Changing a nanobody against ribosomal protein L7

The starting design is a nanobody (VHH) modelled against the 50S ribosomal protein L7 of Lactobacillus, possibly a single domain of it. Its CDR3 loop lies across a hydrophobic patch edged with lysines, while CDR1, CDR2 and part of the framework meet a neighbouring helix end and loop. Every structure and every effect on binding here comes from computation, not measurement.

Target: MHNRKKIINFLGLIQRAGKIVSGTDLVVSSIKTGKVKLVIIASDLSKATRQEIEALAQKKGLPIIDEFSELEISQAIGKTRKVLAVSDLGFSKAIQKKLNEGV

Starting binder: QVQLQESGGGLVQAGSSLRLACAATGSISSMNMLGWYRQAPGKQRGMVAIILSSGETNYADSVKGRFTISRDNAKNTVYLQMNSLKPEDTATYYCHAAKFDLDDDDFDIIEYWGQGTQVTVSS

This is the structural model for those sequences.
């Protein structure tokens, strides 16, 4: 994935645009209220928490990205977090497009 | 290179209005995101309002219904209309611009920040 750093920088921009929800509890509640367009979970997230979020996202038909570590996610948004949600469809599609372009 | 300069801050009483302006030395019409952020003493800089090139806006919950972001591309200026000001709105207000292309393979982001203008709201 040659776009890794660019996607991390883009998450920082999305955070500045006020379109990131972060933290497990807030992300879970945001999924349930229908505000989420994309879920991002740390690649090193605990199995139990991962399973809970994956079940919710699947029920709501939401895409999940799990390619970034907790460290990378935290660096992107400037606070320690294992779970993010993107609340903007355009930004969500742009992230997914960049991941799918591959090498 | 774009430079951003804020103006219009000052000391006002609660309930008053202010209009902040952010003048750019370059064209803002090519910017994908323009915004206002604020930082009070001892706090982190936080989003107040943004406007995207699509025209979509986003506001912090604390300012919704009171503040309005707008832009004038001909004057290369971004505005923040602040109505019904509260003491909690006291902060340094910073202008922000970002240029990026979501369809570009390079996906490069360029960001510009102003130096800030002080808004103080007395009770």
């Amino acid at each position: 994935m040659h776009n890794r750093k660019k996607i991390i920088n883009f998450l920082g921009l999305i955070q500045r645009a006020g379109k990131i929800v972060s933290g497990t509890d807030l992300v879970v509640s945001s999924i349930k209220t229908g505000k989420v367009k994309l879920v991002i979970i740390a690649s090193d997230l605990s199995k139990a928490t991962r399973q809970e979020i994956e079940a919710l996202a699947q029920k709501k038909g939401l895409p999940i990205i799990d390619e970034f570590s907790e460290l990378e996610i935290s660096q992107a948004i400037g606070k320690t977090r294992k779970v993010l949600a993107v609340s903007d469809l355009g930004f969500s599609k742009a992230i997914q497009k960049k991941l799918n372009e591959g090498v | 290179q774009v430079q951003l300069q804020e103006s219009g801050g000052g000391l006002v009483q609660a309930g008053s209005s202010l209009r902040l302006a952010c003048a750019a030395t370059g064209s803002i019409s090519s910017m994908n995101m323009l915004g206002w952020y604020r930082q009070a003493p001892g706090k982190q800089r936080g989003m107040v309002a943004i406007i995207l090139s699509s025209g979509e806006t986003n506001y912090a919950d604390s300012v919704k219904g009171r503040f309005t972001i707008s832009r004038d591309n001909a004057k290369n200026t971004v505005y923040l209309q602040m109505n019904s000001l509260k003491p909690e709105d006291t902060a340094t207000y910073y202008c922000h611009a970002a240029k990026f292309d979501l369809d570009d393979d390079d996906f490069d982001i360029i960001e510009y920040w102003g130096q800030g203008t002080q808004v103080t709201v007395s009770s």

Numbering runs sequentially along each chain, without an antibody scheme. Binder Phe100, Leu102, Phe107 and Ile109 together cover target Phe10, Leu13, Phe91 and Ala94. Binder Tyr37 and Asn58 hydrogen-bond to the target backbone from Arg16 to Gly18, and acidic binder residues pair with target Lys6, Arg16, Lys19 and Lys97. Each step changes the best design so far, called the parent, and is compared with it.

What does M33D do in CDR1, where the methionine rests against target Leu13, Arg16 and Ala17? It is predicted to diminish binding, and the parent stays. No reliable pose emerges. Despite the nearby arginine, a short, charged side chain probably suits this largely nonpolar spot poorly.

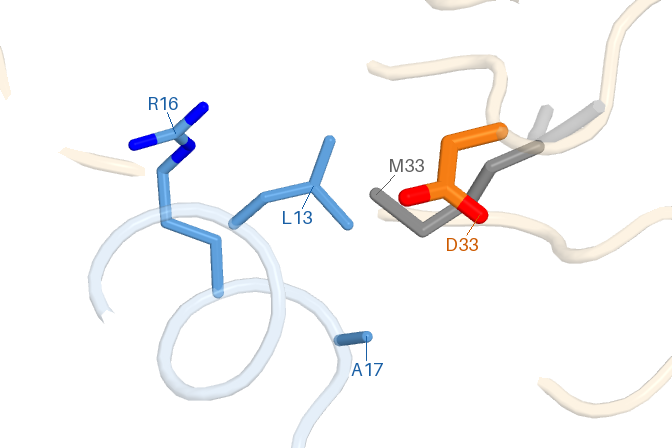
M33D beside target Leu13, Arg16 and Ala17, with the old side chain gray, the new one orange and the target's residues blue. The close-ups each come from a single predicted structure, whose polar contacts are dashed; a bond that most other predictions lack is treated as absent in the text.

How do D104W and D105A fare, given that both aspartates hold target Lys98 through their backbones and binder Asp105 lies near target Glu101? Predicted binding is about the same, so the parent is kept. Both bonds survive, as backbone bonds can when side chains change. The like-charge pairing disappears, but so does the bond from binder Asp106 to target Lys6.

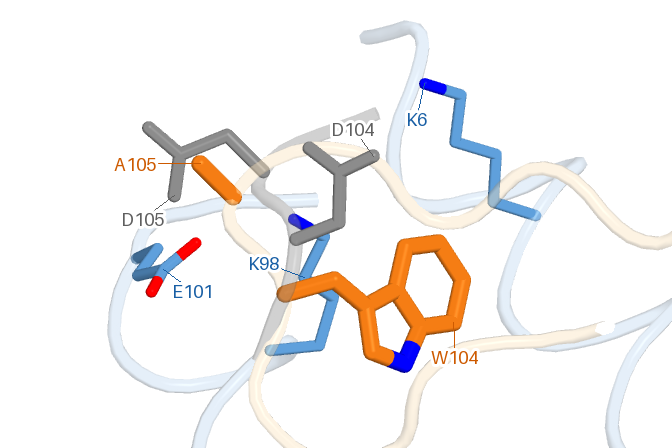
D104W and D105A with target Lys6, Lys98 and Glu101.

What if N58Y, F100Y and F107Y come together? Binder Asn58 bonds to the backbone of target Ala17 and Gly18, Phe100 touches target Leu13 and Phe91, and Phe107 meets target Lys6, Phe10 and Lys98. The trio is predicted to diminish binding sharply and is dropped. The binder cannot be placed with confidence. Extra bulk at 58 or hydroxyls against nonpolar surface could be responsible.

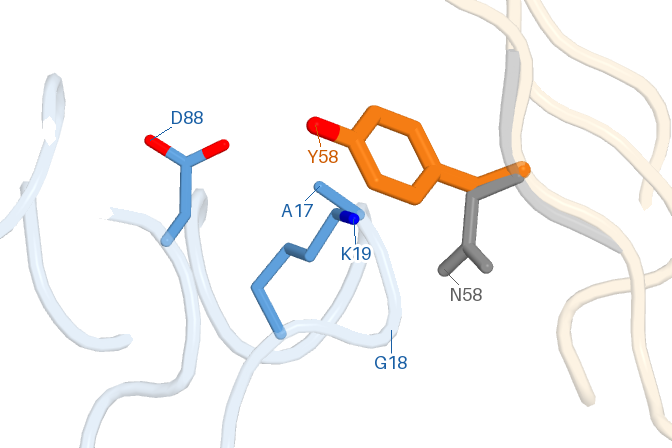
N58Y laid onto the parent's pose, near target Ala17, Gly18, Lys19 and Asp88.

What follows from I50L and A98P, where the isoleucine touches target Ala17 and the alanine only grazes target Leu13? Binding is predicted to diminish, leaving the parent in place. Binder Leu50 turns to target Arg16 and Pro98 gains contact with target Leu13. However, binder Tyr37 and Asn58 lose their backbone bonds to target Arg16 and Ala17, and the bonds formed in exchange may not compensate.

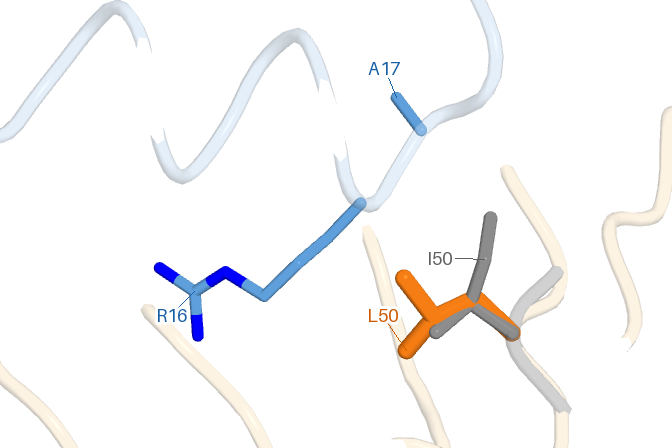
I50L with target Arg16 and Ala17, the old binder laid onto the new pose.

How does CDR3 take L102F, F107I and E111D? Binder Leu102 touches target Phe10 and Ala94, Phe107 lies between target lysines against Phe10, and Glu111 pairs with target Arg16. The set is predicted to diminish binding and is not kept. With no dependable pose, crowding at 102, lost ring contact and a shorter acid all remain possible causes.

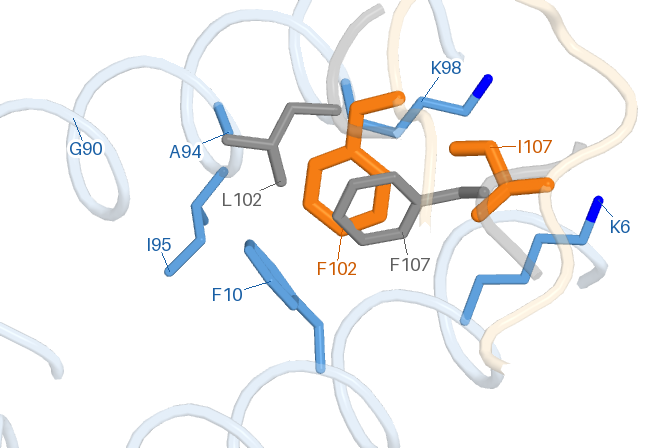
L102F and F107I among target Lys6, Phe10, Ala94 and Lys98.

What about L102V alone, shortening the side chain that touches target Phe10 and Ala94? This is predicted to boost binding and becomes the parent. The valine keeps target Ala94 and adds a backbone bond to target Lys98, while binder Phe100 now reaches target Phe10. A compact hydrophobic residue may let the loop settle more closely.

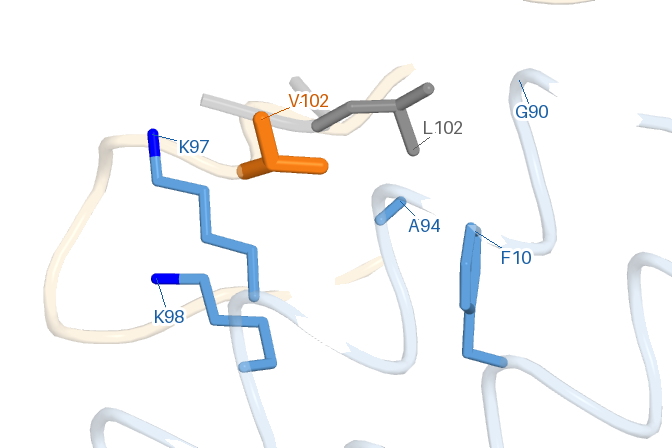
L102V near target Phe10, Ala94, Lys97 and Lys98.

What happens with D104S and F107I, which replace a residue backbone-bonded to target Lys98 and the ring against target Lys6, Phe10 and Lys98? The pair is predicted to diminish binding, and the parent stands. Binder Ser104 lacks that bond and Ile107 no longer reaches target Lys6. A looser CDR3 grip is a plausible cause, though binder Tyr37 and Asn58 lose bonds too.

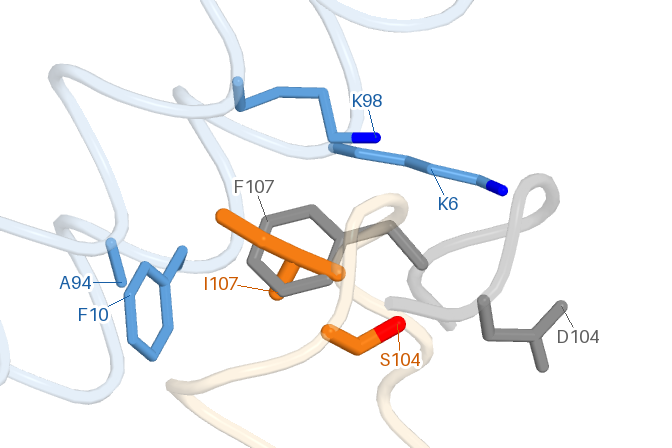
D104S and F107I with target Lys6, Phe10, Ala94 and Lys98.

How do M33V and V102E fare, given that the methionine touches target Leu13, Arg16 and Ala17, and the valine target Ala94 and Lys98? They are predicted to diminish binding and are set aside. Binder Val33 meets target Leu13 and Phe91. Binder Glu102 gives up target Ala94 and bonds to target Lys97 through its backbone, while binder Asp103 loses its salt bridge there. An acid may be a poor exchange for nonpolar contact.

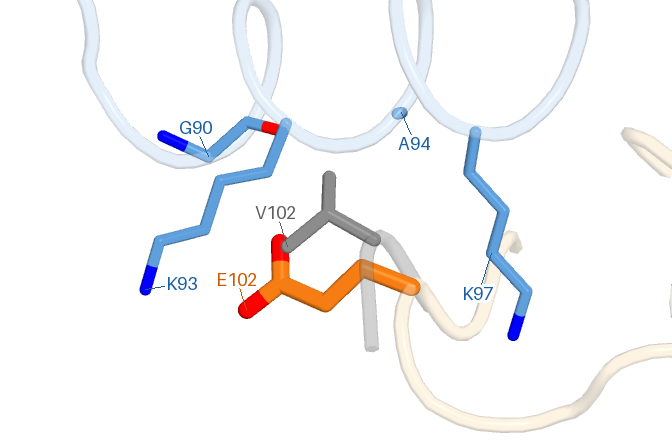
V102E near target Lys93, Ala94 and Lys97, the old binder laid onto the new pose.

What comes of F100V and F107A, removing the rings that flank target Phe10 and also reach target Leu13, Phe91, Lys6 and Lys98? Predicted binding diminishes, so the parent remains. The pose shifts, with binder Val100 against target Gly90 and Phe91, and Ala107 against target Lys93 and Ala94. Neither touches target Phe10, suggesting that they are too small to cover the patch.

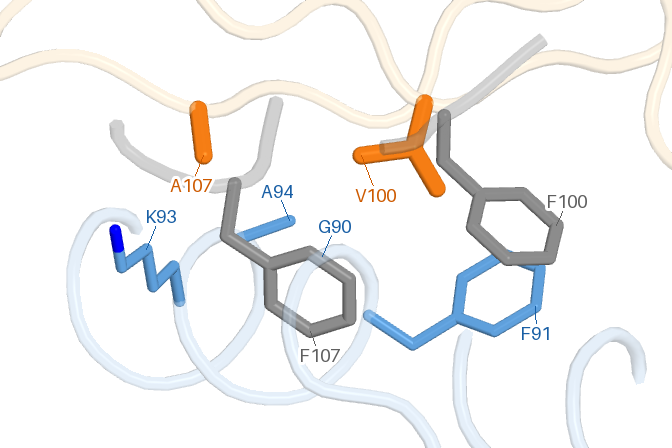
F100V and F107A with target Gly90, Phe91, Lys93 and Ala94, the old binder laid onto the new pose.

What do N58H, D101L and F107L do together? Binder Asn58 holds the target backbone at Ala17 and Gly18, Asp101 has no lasting contact, and Phe107 meets target Lys6, Phe10 and Lys98. They are predicted to diminish binding greatly and are discarded. No trustworthy pose results, so the cause is unresolved, though again both the asparagine and the ring are gone.

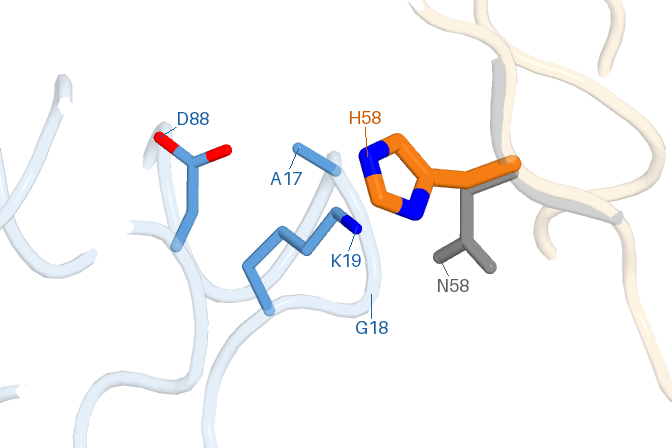
N58H laid onto the parent's pose, beside target Ala17, Gly18 and Lys19.

What is the effect of F100W and D105P, where the phenylalanine covers target Phe10, Leu13 and Phe91 and the aspartate just brushes target Asn3 and Lys6? The pair is predicted to boost binding and is carried forward. Binder Trp100 meets the same partners, Pro105 hardly meets the target, and Val102 gains target Lys97. The broader ring may fill the patch better, or proline may stiffen the loop.

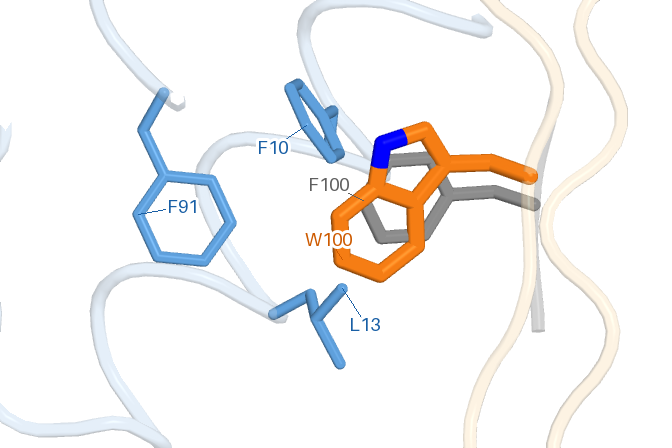
F100W against target Phe10, Leu13 and Phe91.

What if M33V is paired with I110Y, when the methionine touches target Leu13 and Ala17 and the isoleucine has no regular partner? Binding is predicted to diminish steeply, and the parent is retained. Binder Val33 contacts only target Phe91, and Tyr110 finds no partner either. The lost contacts point tentatively to position 33.

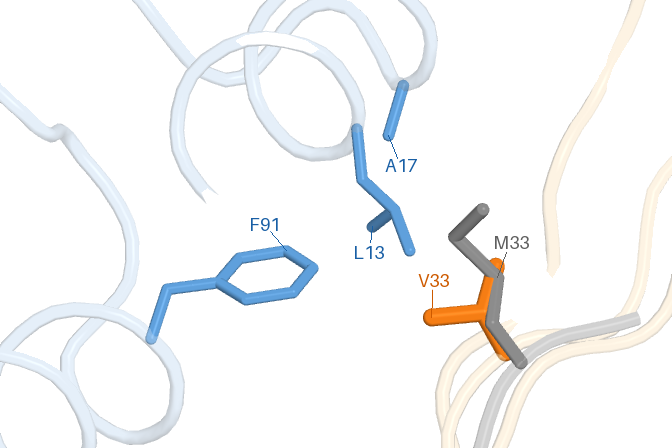
M33V, made alongside I110Y, with target Leu13, Ala17 and Phe91.

And what does M33V do alone to that contact with target Leu13 and Ala17? It too is predicted to diminish binding steeply and is not kept. The valine again trades both for target Phe91, so this change suffices for a large loss. In this parent's pose it is probably too short.

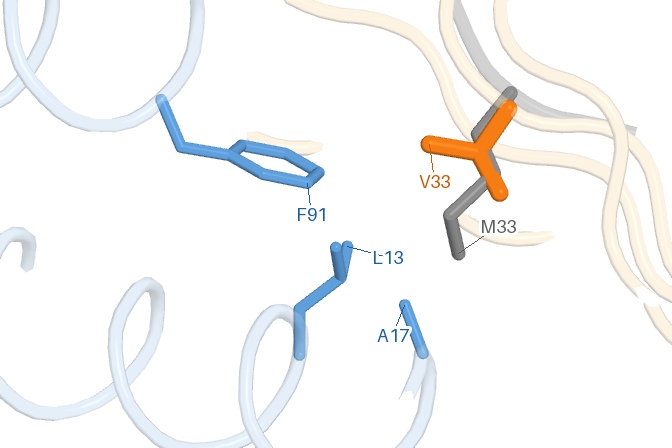
M33V alone, with target Leu13, Ala17 and Phe91.

How do H96T and A98V fare, with both old residues only skimming target Leu13? They are predicted to boost binding and form the new parent. Binder Val98 rests against target Leu13, Thr96 makes no sustained contact, and Met33 draws back from target Leu13 and Ala17. Valine may fill a gap that alanine left, though neither change is tried alone.

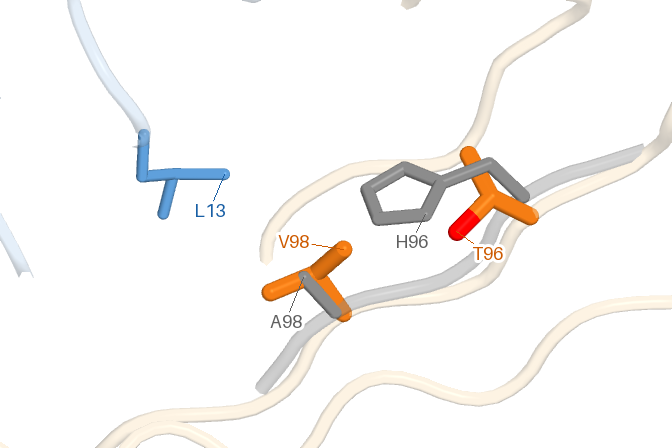
H96T and A98V beside target Leu13.

What about V102D with F107I, where the valine touches target Ala94, Lys97 and Lys98 and the ring meets target Lys6, Phe10 and Lys98? The pair is predicted to diminish binding severely, so the parent holds. The pose is too uncertain to read. Placing a charge against target Ala94 while removing the ring may weaken two nonpolar contacts at once.

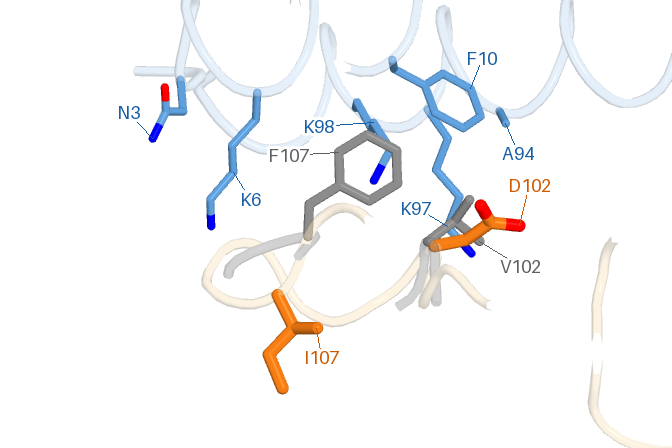
V102D and F107I among target Lys6, Phe10, Ala94, Lys97 and Lys98.

What follows from L52I, V102T and F107Y? Binder Leu52 touches target Phe91, Val102 target Ala94, Lys97 and Lys98, and Phe107 target Lys6, Phe10 and Lys98. A large drop in binding is predicted, and the set is dropped. Binder Ile52 leaves target Phe91, Thr102 meets only target Phe10 and Ala94, and Tyr107 leaves target Phe10 while gaining a backbone bond to target Lys6. Added hydroxyls may unsettle this hydrophobic surface.

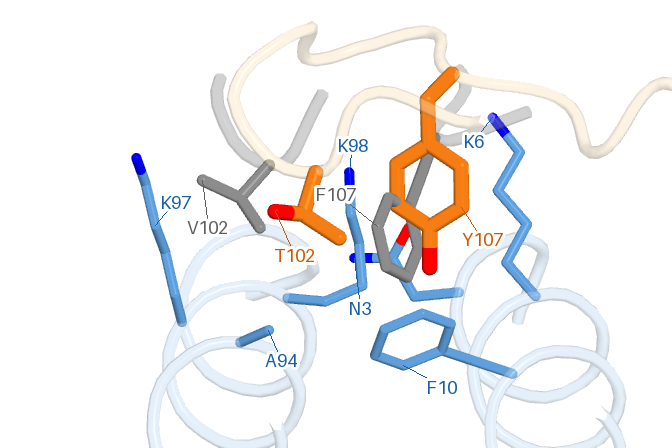
V102T and F107Y with target Lys6, Phe10, Ala94, Lys97 and Lys98.

What does F107Y do by itself to the ring against target Lys6, Phe10 and Lys98? It is predicted to diminish binding greatly, and the parent stays. The tyrosine keeps target Phe10 and Lys98 but loses Lys6, and distant contacts from binder Tyr37, Leu52 and Asn58 also go. The hydroxyl may nudge the whole binder out of position.

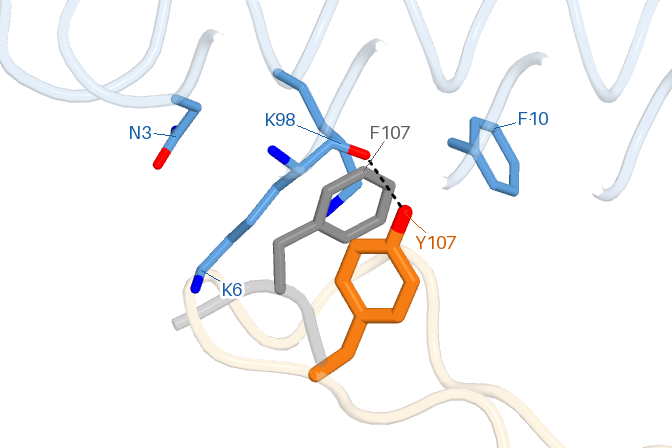
F107Y beside target Lys6, Phe10 and Lys98.

How do M33V, E56D and T96H combine? Binder Met33 now only brushes target Leu13 and Ala17, Glu56 pairs with target Lys19 near the like-charged target Asp88, and Thr96 has no stable contact. The trio is predicted to boost binding and becomes the parent. The pose shifts: binder Val33 reaches target Leu13 and Phe91, Asp56 keeps the salt bridge without the repulsion, and His96 stays clear. Binder Tyr37, Met47 and Ile50 gather around target Arg16. Valine's value at 33 seems to depend on its surroundings, and no single change can take the credit.

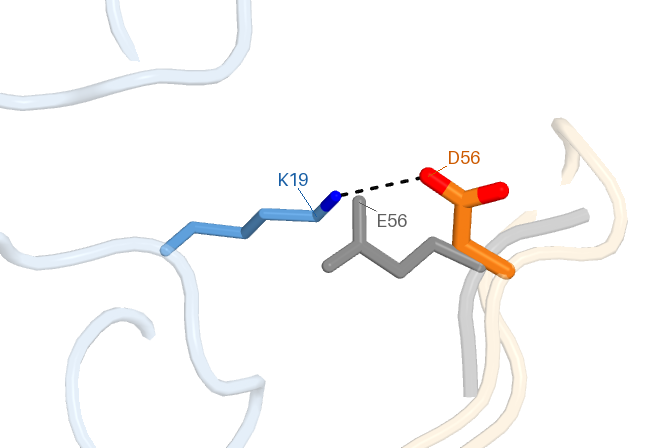
E56D with target Lys19, the old binder laid onto the new pose.

This is the best design overall, with a confidently modelled interface and far stronger predicted binding than the start. It carries M33V, E56D, A98V, F100W, L102V and D105P.

Final binder: QVQLQESGGGLVQAGSSLRLACAATGSISSMNVLGWYRQAPGKQRGMVAIILSSGDTNYADSVKGRFTISRDNAKNTVYLQMNSLKPEDTATYYCHAVKWDVDDPDFDIIEYWGQGTQVTVSS

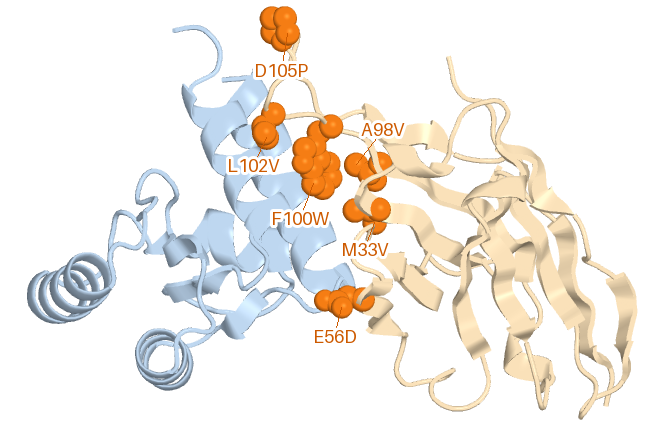
The whole final complex, with the target pale blue, the binder pale orange and side chains that differ from the start as orange spheres.

The predictions favor a binder that covers the target's hydrophobic patch of Phe10, Leu13, Phe91 and Ala94. That means a large aromatic at binder position 100, small hydrophobic side chains at 98 and 102, and phenylalanine at 107, which ends up against target Ala94, Lys97 and Lys98. At the rim, they favor acids at binder 56 and 108 for target Lys19 and Lys98, with binder Tyr37 and Asn58 hydrogen-bonding to target Arg16.

They disfavor aspartate at binder 33 and tyrosine at 107, each tried alone. Acids at 102, aliphatic residues at 107 and rings at 58 also fare poorly, though only in combinations. Valine at 33 is favored only together with the other changes of the shifted final pose, so judge that position alongside its neighbours.